# Nanobody variants against RaiA

The target is RaiA, a ribosome-associated translation inhibitor from Flavobacteriaceae. The site lies mainly on its beta strands, with an adjoining loop and one helix residue.

Target sequence: MDVNFNYVHVKASSRLEEMTKDKLNKLKERYDFLVAAEVFFKTENSSSNEKGRICEIKLSLPGPLIFAASNQENFDQAINKCVSEVRSQLQKRKEKMMSHT

Starting nanobody: EVQLVESGGGVVQPGGSLRLSCAASGFIDSLDSMYWYRQAAGIERELIAAIYAGGSTLYVDSVKGRFTISRDNSENTMYLQMNSLRAEDTGLYYCARLWSFGSGSSGGGSGASWGQGTLVTVSS

Backbone model:
């Protein structure tokens, strides 16, 4: 599937992109109604070093908008959390499609 | 809390044109993703166009070449120029906005803002 990456005050990383694409393509295999994804990697200026690595995933699909964002200590954690959240939303969407009368 | 209000809908003949507007009641970040959906009677809302943070656009095949999405961040407004309208374009047109993280993130699509819709009728 097409995945568009956006970096806001973050240097582009092929490692993060490959990790994210692998996870999203796995979702596409299960949720074939997915059209495209928009992914953001951001940092937040904060006095706390505990967080500030943000991943946002926005999914394009027929029907409702699906979106997740996560602010974590590192981008690997932020990606994992975002993917988990959109996976949960995709499952709910799929179940609604199957339960229509 | 940002509200979206669509306008510009109306009745047009096939082949006609309309320009829809989506005005926000507050600031729209240049990083926000904005969308147009439409809903015909008895059908689930369908995505028709998107404008992403970098200015790149998405169009579904049924509107490609006929519709143009744009945004004016200084006016907090998104537009949909609709040309060569067809009867199957009839429906309620919604704009939508996805929030940046930290201002309204949540699961289940609750972080989106939706307008009330503006009706477009293409009648022969």
């Amino acid at each position: 599937m097409d995945v568009n990456f956006n970096y806001v005050h973050v240097k582009a990383s092929s490692r993060l992109e490959e990790m994210t694409k692998d996870k999203l393509n796995k979702l596409k295999e299960r949720y074939d109604f997915l059209v495209a994804a928009e992914v953001f990697f951001k940092t937040e200026n904060s006095s706390s070093n505990e967080k500030g690595r943000i991943c946002e995933i926005k999914l394009s699909l027929p029907g409702p908008l699906i979106f997740a964002a996560s602010n974590q200590e590192n981008f690997d954690q932020a990606i994992n959390k975002c993917v988990s959240e959109v996976r949960s939303q995709l499952q709910k969407r799929k179940e609604k499609m199957m339960s229509h009368t | 809390e940002v509200q979206l209000v669509e306008s510009g809908g109306g009745v047009v003949q096939p082949g006609g044109s309309l320009r829809l507007s989506c005005a926000a009641s507050g600031f729209i970040d240049s990083l926000d993703s904005m969308y147009w959906y439409r809903q015909a009677a008895g059908i689930e809302r369908e995505l028709i166009a998107a404008i992403y943070a970098g200015g790149s656009t998405l169009y579904v095949d049924s509107v490609k070449g006929r519709f143009t999405i744009s945004r004016d961040n200084s006016e907090n407004t998104m537009y949909l120029q609709m040309n060569s309208l067809r009867a199957e374009d009839t429906g309620l047109y919604y704009c939508a906005r996805l929030w940046s993280f930290g201002s309204g993130s949540s699961g289940g699509g609750s972080g989106a803002s939706w307008g009330q819709g503006t009706l477009v009728t293409v009648s022969s």

All structures and binding outcomes here come from a computer model, not from measurement. Each candidate is made from, and compared with, the parent sequence, the best design so far. Numbering is sequential along each chain and follows no antibody scheme.

## The CDR loops and the strand face

The first candidate changes serine 106 to threonine in CDR3, where the serine has no lasting contact with RaiA. Predicted affinity decreases. The model cannot place the variant reliably, and the contacts do not explain the loss.

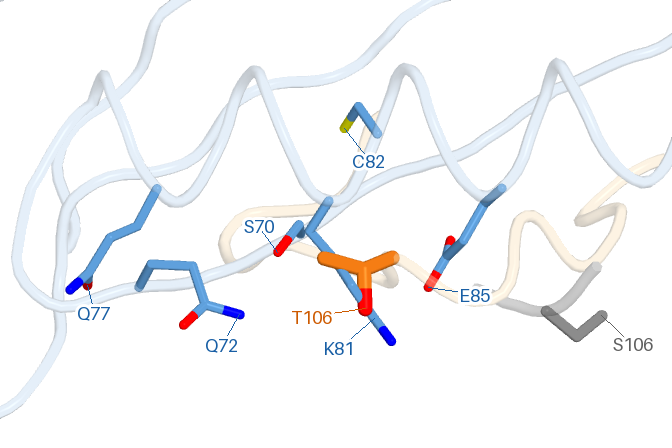
Serine 106 (gray) to threonine (orange), laid onto the parent pose, with target residues in blue, including Gln77, Lys81 and Glu85. Each close-up shows one of several predicted models, with close polar atoms joined by dashes; the discussion ignores those that don't recur across predictions.

In CDR1, serine 33 to tryptophan replaces a residue that hydrogen bonds to the target's Glu38 and Lys58. The replacement is predicted to be damaging, and no clear binding mode emerges. A bulky indole probably cannot fit where a small hydroxyl links two charged residues.

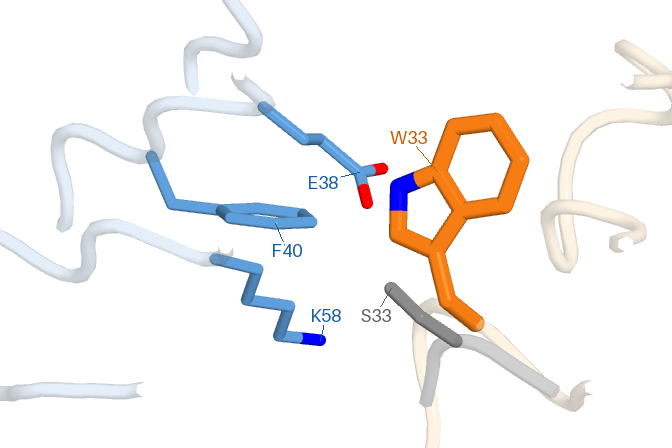
Serine 33 to tryptophan, laid onto the parent pose beside target Glu38, Phe40 and Lys58.

The next candidate combines leucine 31 to phenylalanine, tyrosine 35 to lysine and leucine 98 to phenylalanine. Leu31 rests on target Val8 and makes a backbone hydrogen bond to Lys58, Tyr35 touches target Leu65, and Leu98 lies against target Lys58, Leu65 and Phe67. By the model, this candidate is less likely to bind. Its placement is uncertain. Added bulk or charge may disturb nonpolar packing, but no single replacement can be blamed.

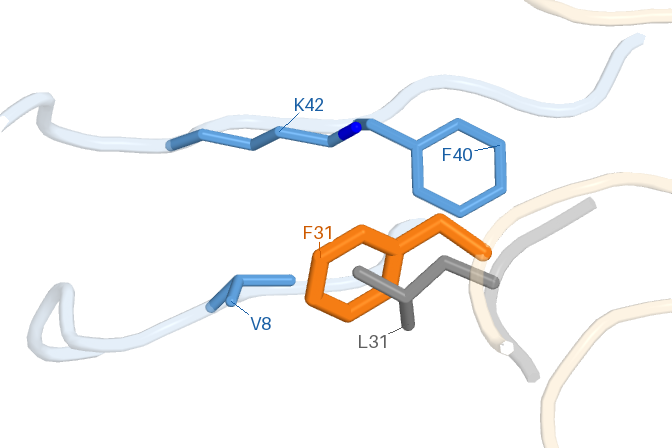
Leucine 31 to phenylalanine, laid onto the parent pose near target Val8, Phe40 and Lys42.

Leucine 58 to glutamine alters a CDR2 residue with no consistent target partner. Predicted affinity decreases, and the complex is poorly defined. The position may prefer a more hydrophobic side chain, though these contacts do not show why.

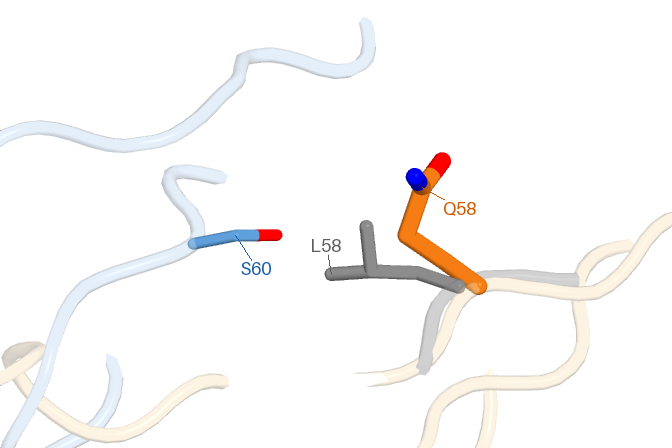
Leucine 58 to glutamine, laid onto the parent pose near target Ser60.

Also in CDR2, glycine 54 to asparagine adds a side chain where the binder only grazes target Asn6. Predicted affinity increases greatly, and this becomes the parent sequence. Asn54 lightly touches target Asn4 and Asn6, while the binder's Ser56 gains a hydrogen bond to Asn4. The amide may help settle the loop against this polar stretch of strand.

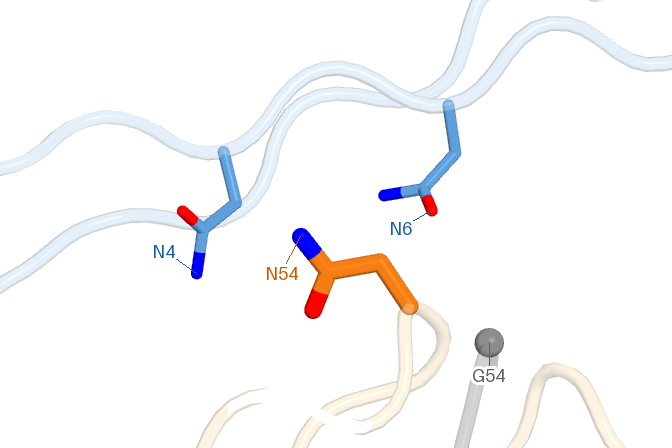
Glycine 54 to asparagine, with target Asn4 and Asn6.

## Around the target's Glu38 and Phe40

Serine 33 to aspartate puts a charge on the hydrogen-bond partner of target Glu38 and Lys58. The model finds binding far less likely and gives no dependable pose. Although a carboxylate could pair with the lysine, repulsion from the glutamate plausibly outweighs that.

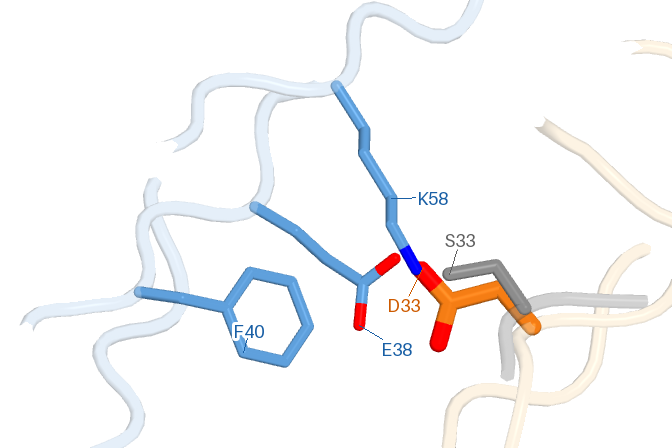
Serine 33 to aspartate, laid onto the parent pose beside target Glu38, Phe40 and Lys58.

Serine 33 to glycine comes with tyrosine 52 to phenylalanine and serine 100 to asparagine. Ser33 bonds to target Glu38 and Lys58, Tyr52 leans on target Glu38 and hydrogen bonds to Ser60, and Ser100 skims target Lys42, Glu56 and Lys58. Together the replacements are predicted to be very damaging. No reliable structure results. Losing the Ser33 hydroxyl is a plausible cause, but it is not tested alone.

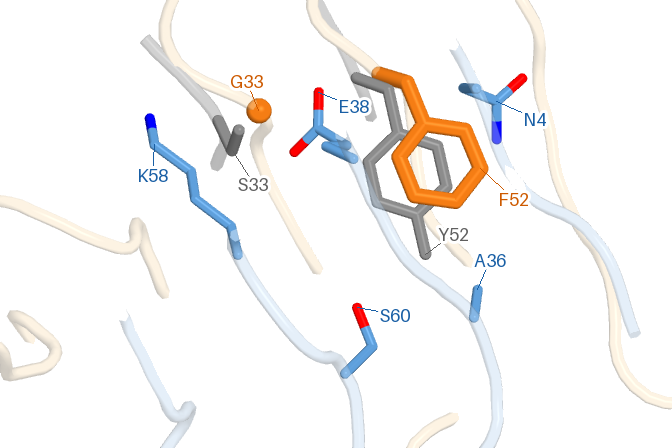
Tyrosine 52 to phenylalanine and serine 33 to glycine, near target Ala36, Glu38, Lys58 and Ser60.

Alanine 53 to lysine lengthens a CDR2 residue that sits against target Phe40 and bonds through its backbone to Glu38. Predicted affinity decreases sharply, leaving the binder's position in doubt. With the backbone held so close to the target, there is probably little room beyond a methyl group.

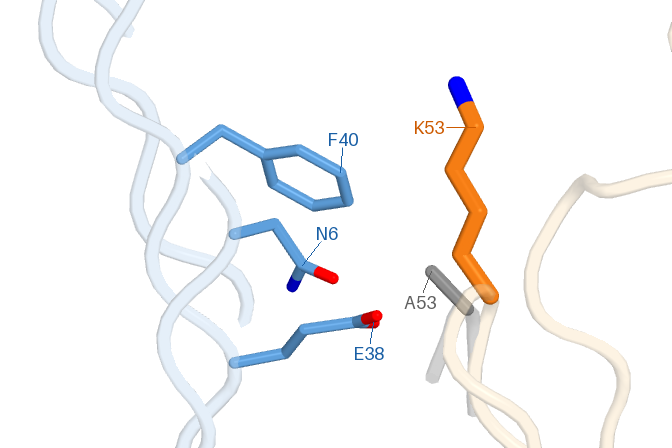
Alanine 53 to lysine, with target Asn6, Glu38 and Phe40.

Leucine 31 to serine shortens a residue that, in this parent, touches target Phe40 and makes a backbone hydrogen bond to Lys58. The candidate is less likely to bind, by the model. Ser31 keeps the backbone bond but loses the packing, which suggests that the nonpolar side chain contributes in its own right.

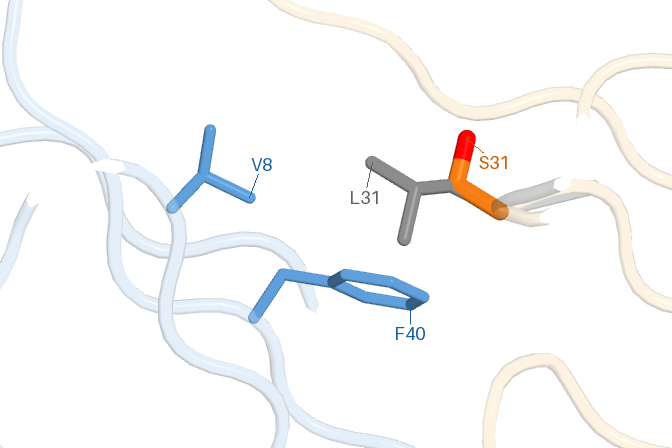
Leucine 31 to serine, with target Val8 and Phe40.

Another candidate joins tyrosine 52 to phenylalanine, leucine 58 to tyrosine and tryptophan 99 to serine. Tyr52 contacts target Glu38 and Ser60, Leu58 now rests on target Val35, and Trp99 only brushes target Lys58. The combination is predicted to be advantageous, and all three are carried forward. Phe52 gives up the Ser60 hydrogen bond and lies on target Ala36 and Glu38. Tyr58 and Ser99 keep their predecessors' contacts, and the binder's Tyr37 gains packing against target Gly63. Aromatic rings may suit the nonpolar patch at target Val35 and Ala36, although the credit cannot be divided.

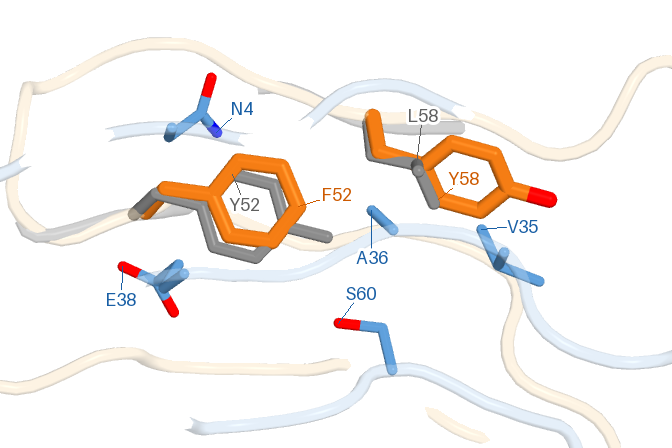
Tyrosine 52 to phenylalanine and leucine 58 to tyrosine, near target Val35, Ala36, Glu38 and Ser60.

## CDR3 and its neighbours across the strands

Phenylalanine 52 to tyrosine is tried with leucine 98 to tryptophan and phenylalanine 101 to arginine. Phe52 covers target Ala36 and Glu38. Leu98 packs against target Lys58, Leu65 and Phe67, and Phe101 against target Glu56, with backbone hydrogen bonds to Lys58 and Glu56 respectively. A large decrease in predicted affinity follows, with no trustworthy pose. Disturbed CDR3 packing is a reasonable guess, but the three effects are entangled.

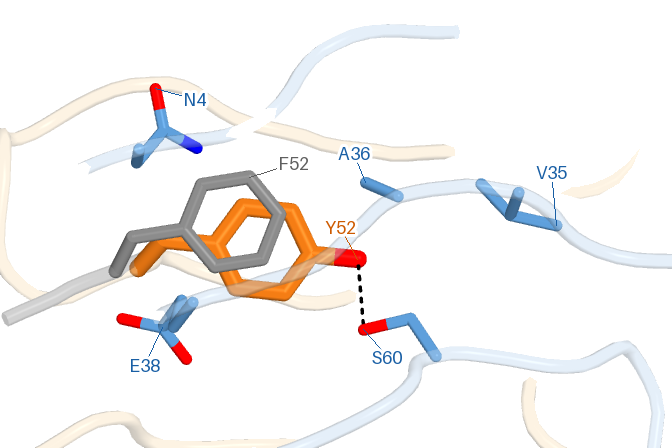
Phenylalanine 52 to tyrosine, near target Ala36, Glu38 and Ser60.

Serine 33 to isoleucine, tyrosine 35 to proline and serine 100 to lysine are made together. Ser33 bonds to target Glu38 and Lys58, Tyr35 touches target Leu65, and Ser100 now bonds to target Glu56. By the model, binding is much less likely. The nanobody adopts a different pose, with Ile33 on target Glu56 and Phe67, Pro35 just reaching Phe67, and Lys100 grazing target Asn71. Lost hydrogen bonds and proline's backbone constraint could both contribute.

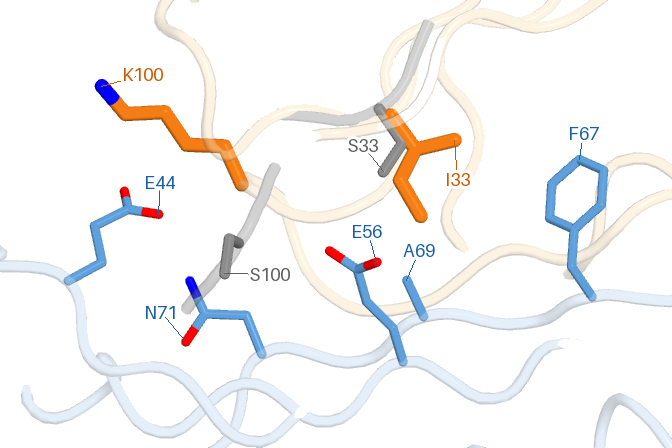
Serine 100 to lysine and serine 33 to isoleucine, with the parent laid onto the new pose near target Glu56, Phe67 and Asn71.

On its own, serine 100 to glycine removes the side chain that bonds to target Glu56. The replacement is predicted to be tolerated, with essentially no change, and the parent sequence stays. Gly100 lightly touches target Glu56 and Lys58. The binder's Leu31 gains contact with target Val8, while its Tyr37 loses contact with target Pro62. The hydroxyl at position 100 appears dispensable.

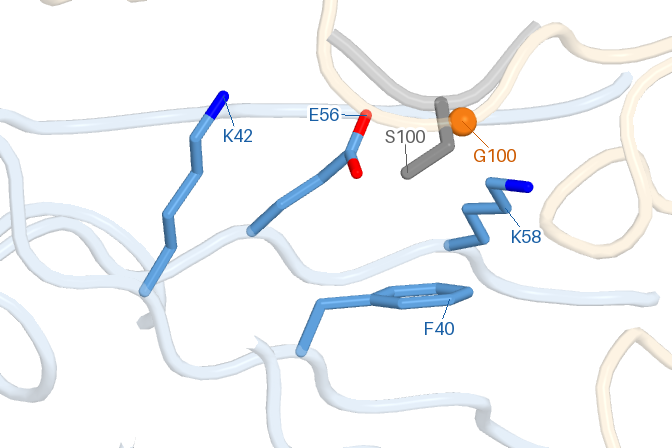
Serine 100 to glycine, near target Lys42, Glu56 and Lys58.

The next candidate carries alanine 53 to isoleucine, asparagine 54 to leucine and serine 103 to lysine. Ala53 meets target Glu38 and Phe40, Asn54 rests on target Asn4, and Ser103 has no regular partner. Predicted affinity decreases steeply, and the model settles on no clear arrangement. Crowding at position 53 would agree with the earlier lysine result, though the other replacements may also matter.

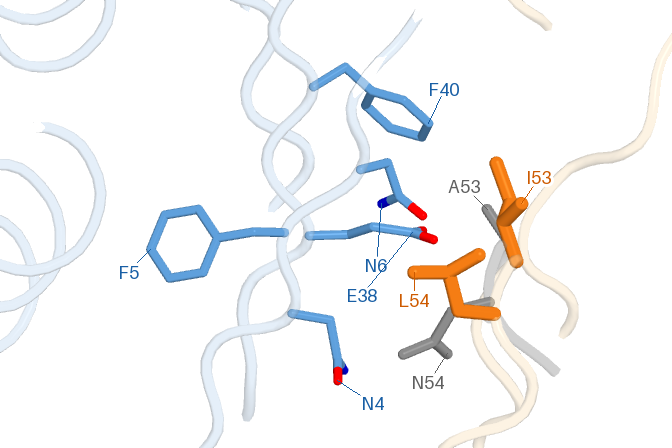
Alanine 53 to isoleucine and asparagine 54 to leucine, near target Asn4, Asn6, Glu38 and Phe40.

## The target's Lys58, Leu65 and Phe67 patch

Leucine 98 to tyrosine enlarges the residue that packs against target Lys58, Leu65 and Phe67 and bonds through its backbone to Lys58. This is predicted to be highly damaging. Tyr98 retains the backbone bond but packs only against Leu65. The binder's Leu31 and Ser33 lose their hydrogen bonds to target Lys58, and its Tyr37 loses one to target Leu61. New bonds form from Leu47 to target Pro62 and from Asn54 to target Asn4, apparently without compensating. The ring seems to push the surrounding interface out of register.

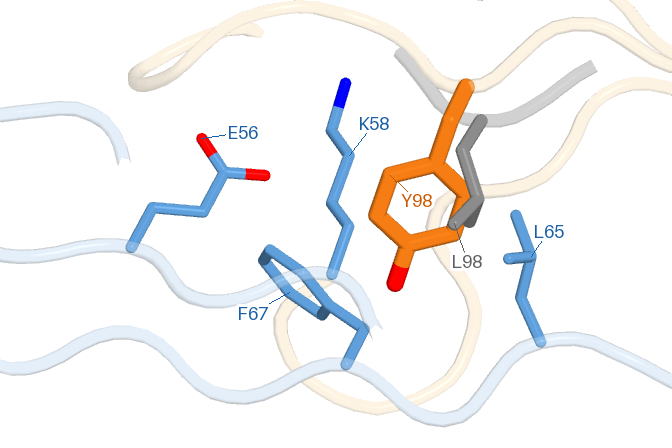
Leucine 98 to tyrosine, with target Glu56, Lys58, Leu65 and Phe67.

Leucine 98 to tryptophan, now alone, brings a larger ring to the same patch. The candidate is far less likely to bind, by the model, and cannot be positioned with confidence. Every candidate with an aromatic residue here has fared worse, suggesting that the space fits leucine's smaller, branched shape.

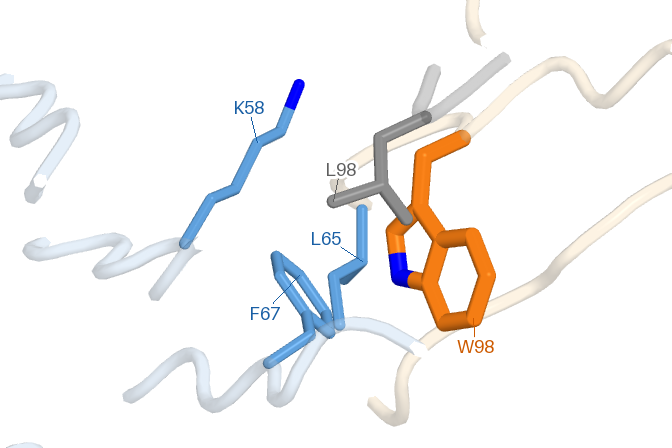
Leucine 98 to tryptophan, with target Lys58, Leu65 and Phe67.

## The CDR1 flank and the middle of CDR3

Aspartate 29 to serine removes a charge from a CDR1 position without stable target contact. Predicted affinity increases, and the replacement joins the parent sequence. Ser29 has no stable contact either, but the binder's Ser100 gains a hydrogen bond to target Lys58. The effect is presumably indirect, through loop shape or charge.

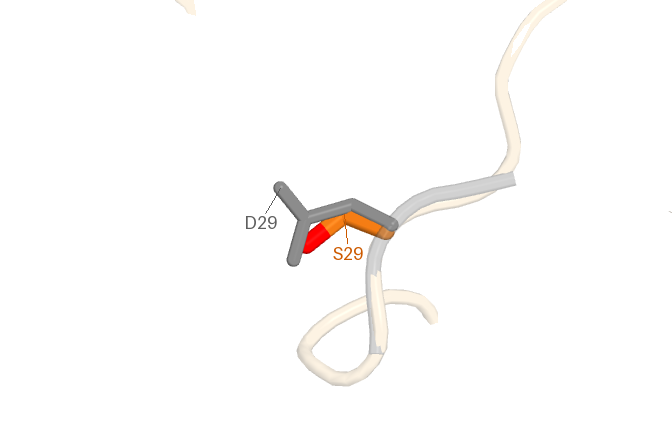
Aspartate 29 to serine, with no target residue near enough to draw.

Phenylalanine 101 to arginine replaces a ring that now touches target Val8, Phe40, Lys42, Ile54 and Glu56, alongside a backbone bond to Glu56. The model makes binding less likely. Arg101 has only a backbone bond to target Lys42. The binder's Ser100 switches its bond from target Lys58 to Lys42, Asn54 gains one to target Asn4, and Leu47 leaves target Ser60. These polar contacts probably cannot replace the ring's broad nonpolar packing.

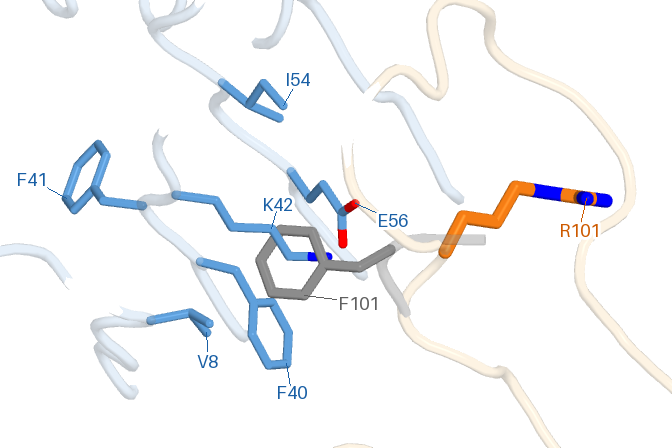
Phenylalanine 101 to arginine, near target Val8, Phe40, Lys42, Ile54 and Glu56.

Serine 100 to tryptophan replaces the hydroxyl bonded to target Lys58. Predicted affinity decreases greatly. Trp100 lies against target Val8, Lys42 and Glu56, while the binder's Phe101 loses target Val8 and Phe40. Since glycine is tolerated here, competition with the neighbouring ring is a likelier cause than the missing hydrogen bond.

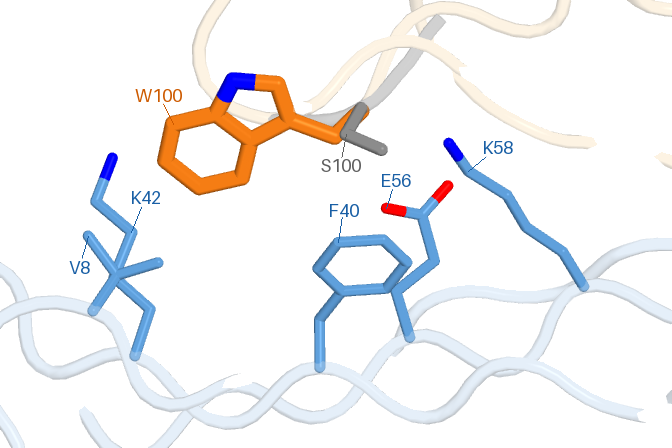
Serine 100 to tryptophan, near target Val8, Phe40, Lys42, Glu56 and Lys58.

## The whole interface

The best design carries aspartate 29 to serine, tyrosine 52 to phenylalanine, glycine 54 to asparagine, leucine 58 to tyrosine and tryptophan 99 to serine. By the model, it is far more likely to bind than the start, and its interface is predicted with moderate confidence.

Final sequence: EVQLVESGGGVVQPGGSLRLSCAASGFISSLDSMYWYRQAAGIERELIAAIFANGSTYYVDSVKGRFTISRDNSENTMYLQMNSLRAEDTGLYYCARLSSFGSGSSGGGSGASWGQGTLVTVSS

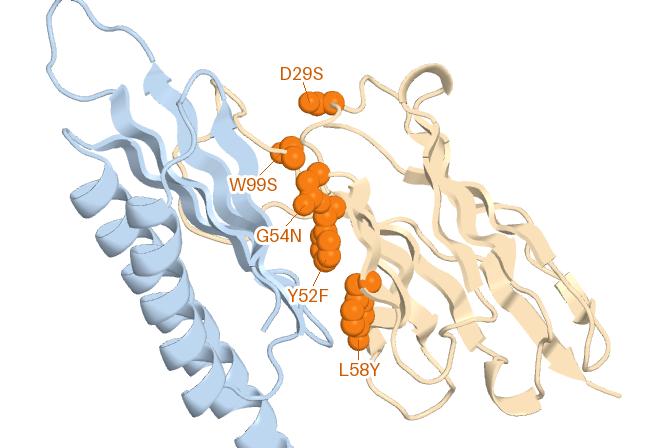
The final complex, with the target pale blue, the binder pale orange and side chains that differ from the start as orange spheres.

On the binder, the predictions favor small residues where it presses close to target Glu38: serine at 33, which also bonds to target Lys58, and alanine at 53. Around them they favor fitted hydrophobic side chains, with Leu31 on target Val8, Leu98 on target Lys58, Leu65 and Phe67, and Phe101 across target Val8, Phe40 and Ile54. Asparagine at 54 and serine at 29 each help, while Phe52, Tyr58 and Ser99 are supported only as a group.

The binder's Tyr35, Tyr37, Arg45 and Trp114 hold the target loop from Leu61 to Leu65, and its Glu44 forms a salt bridge with target Arg93, although none of these is varied alone. The predictions argue against bulk or negative charge at binder position 33, long side chains at 53, aromatic rings at 98, tryptophan at 100, and trading the nonpolar packing at 31 or 101 for a polar side chain.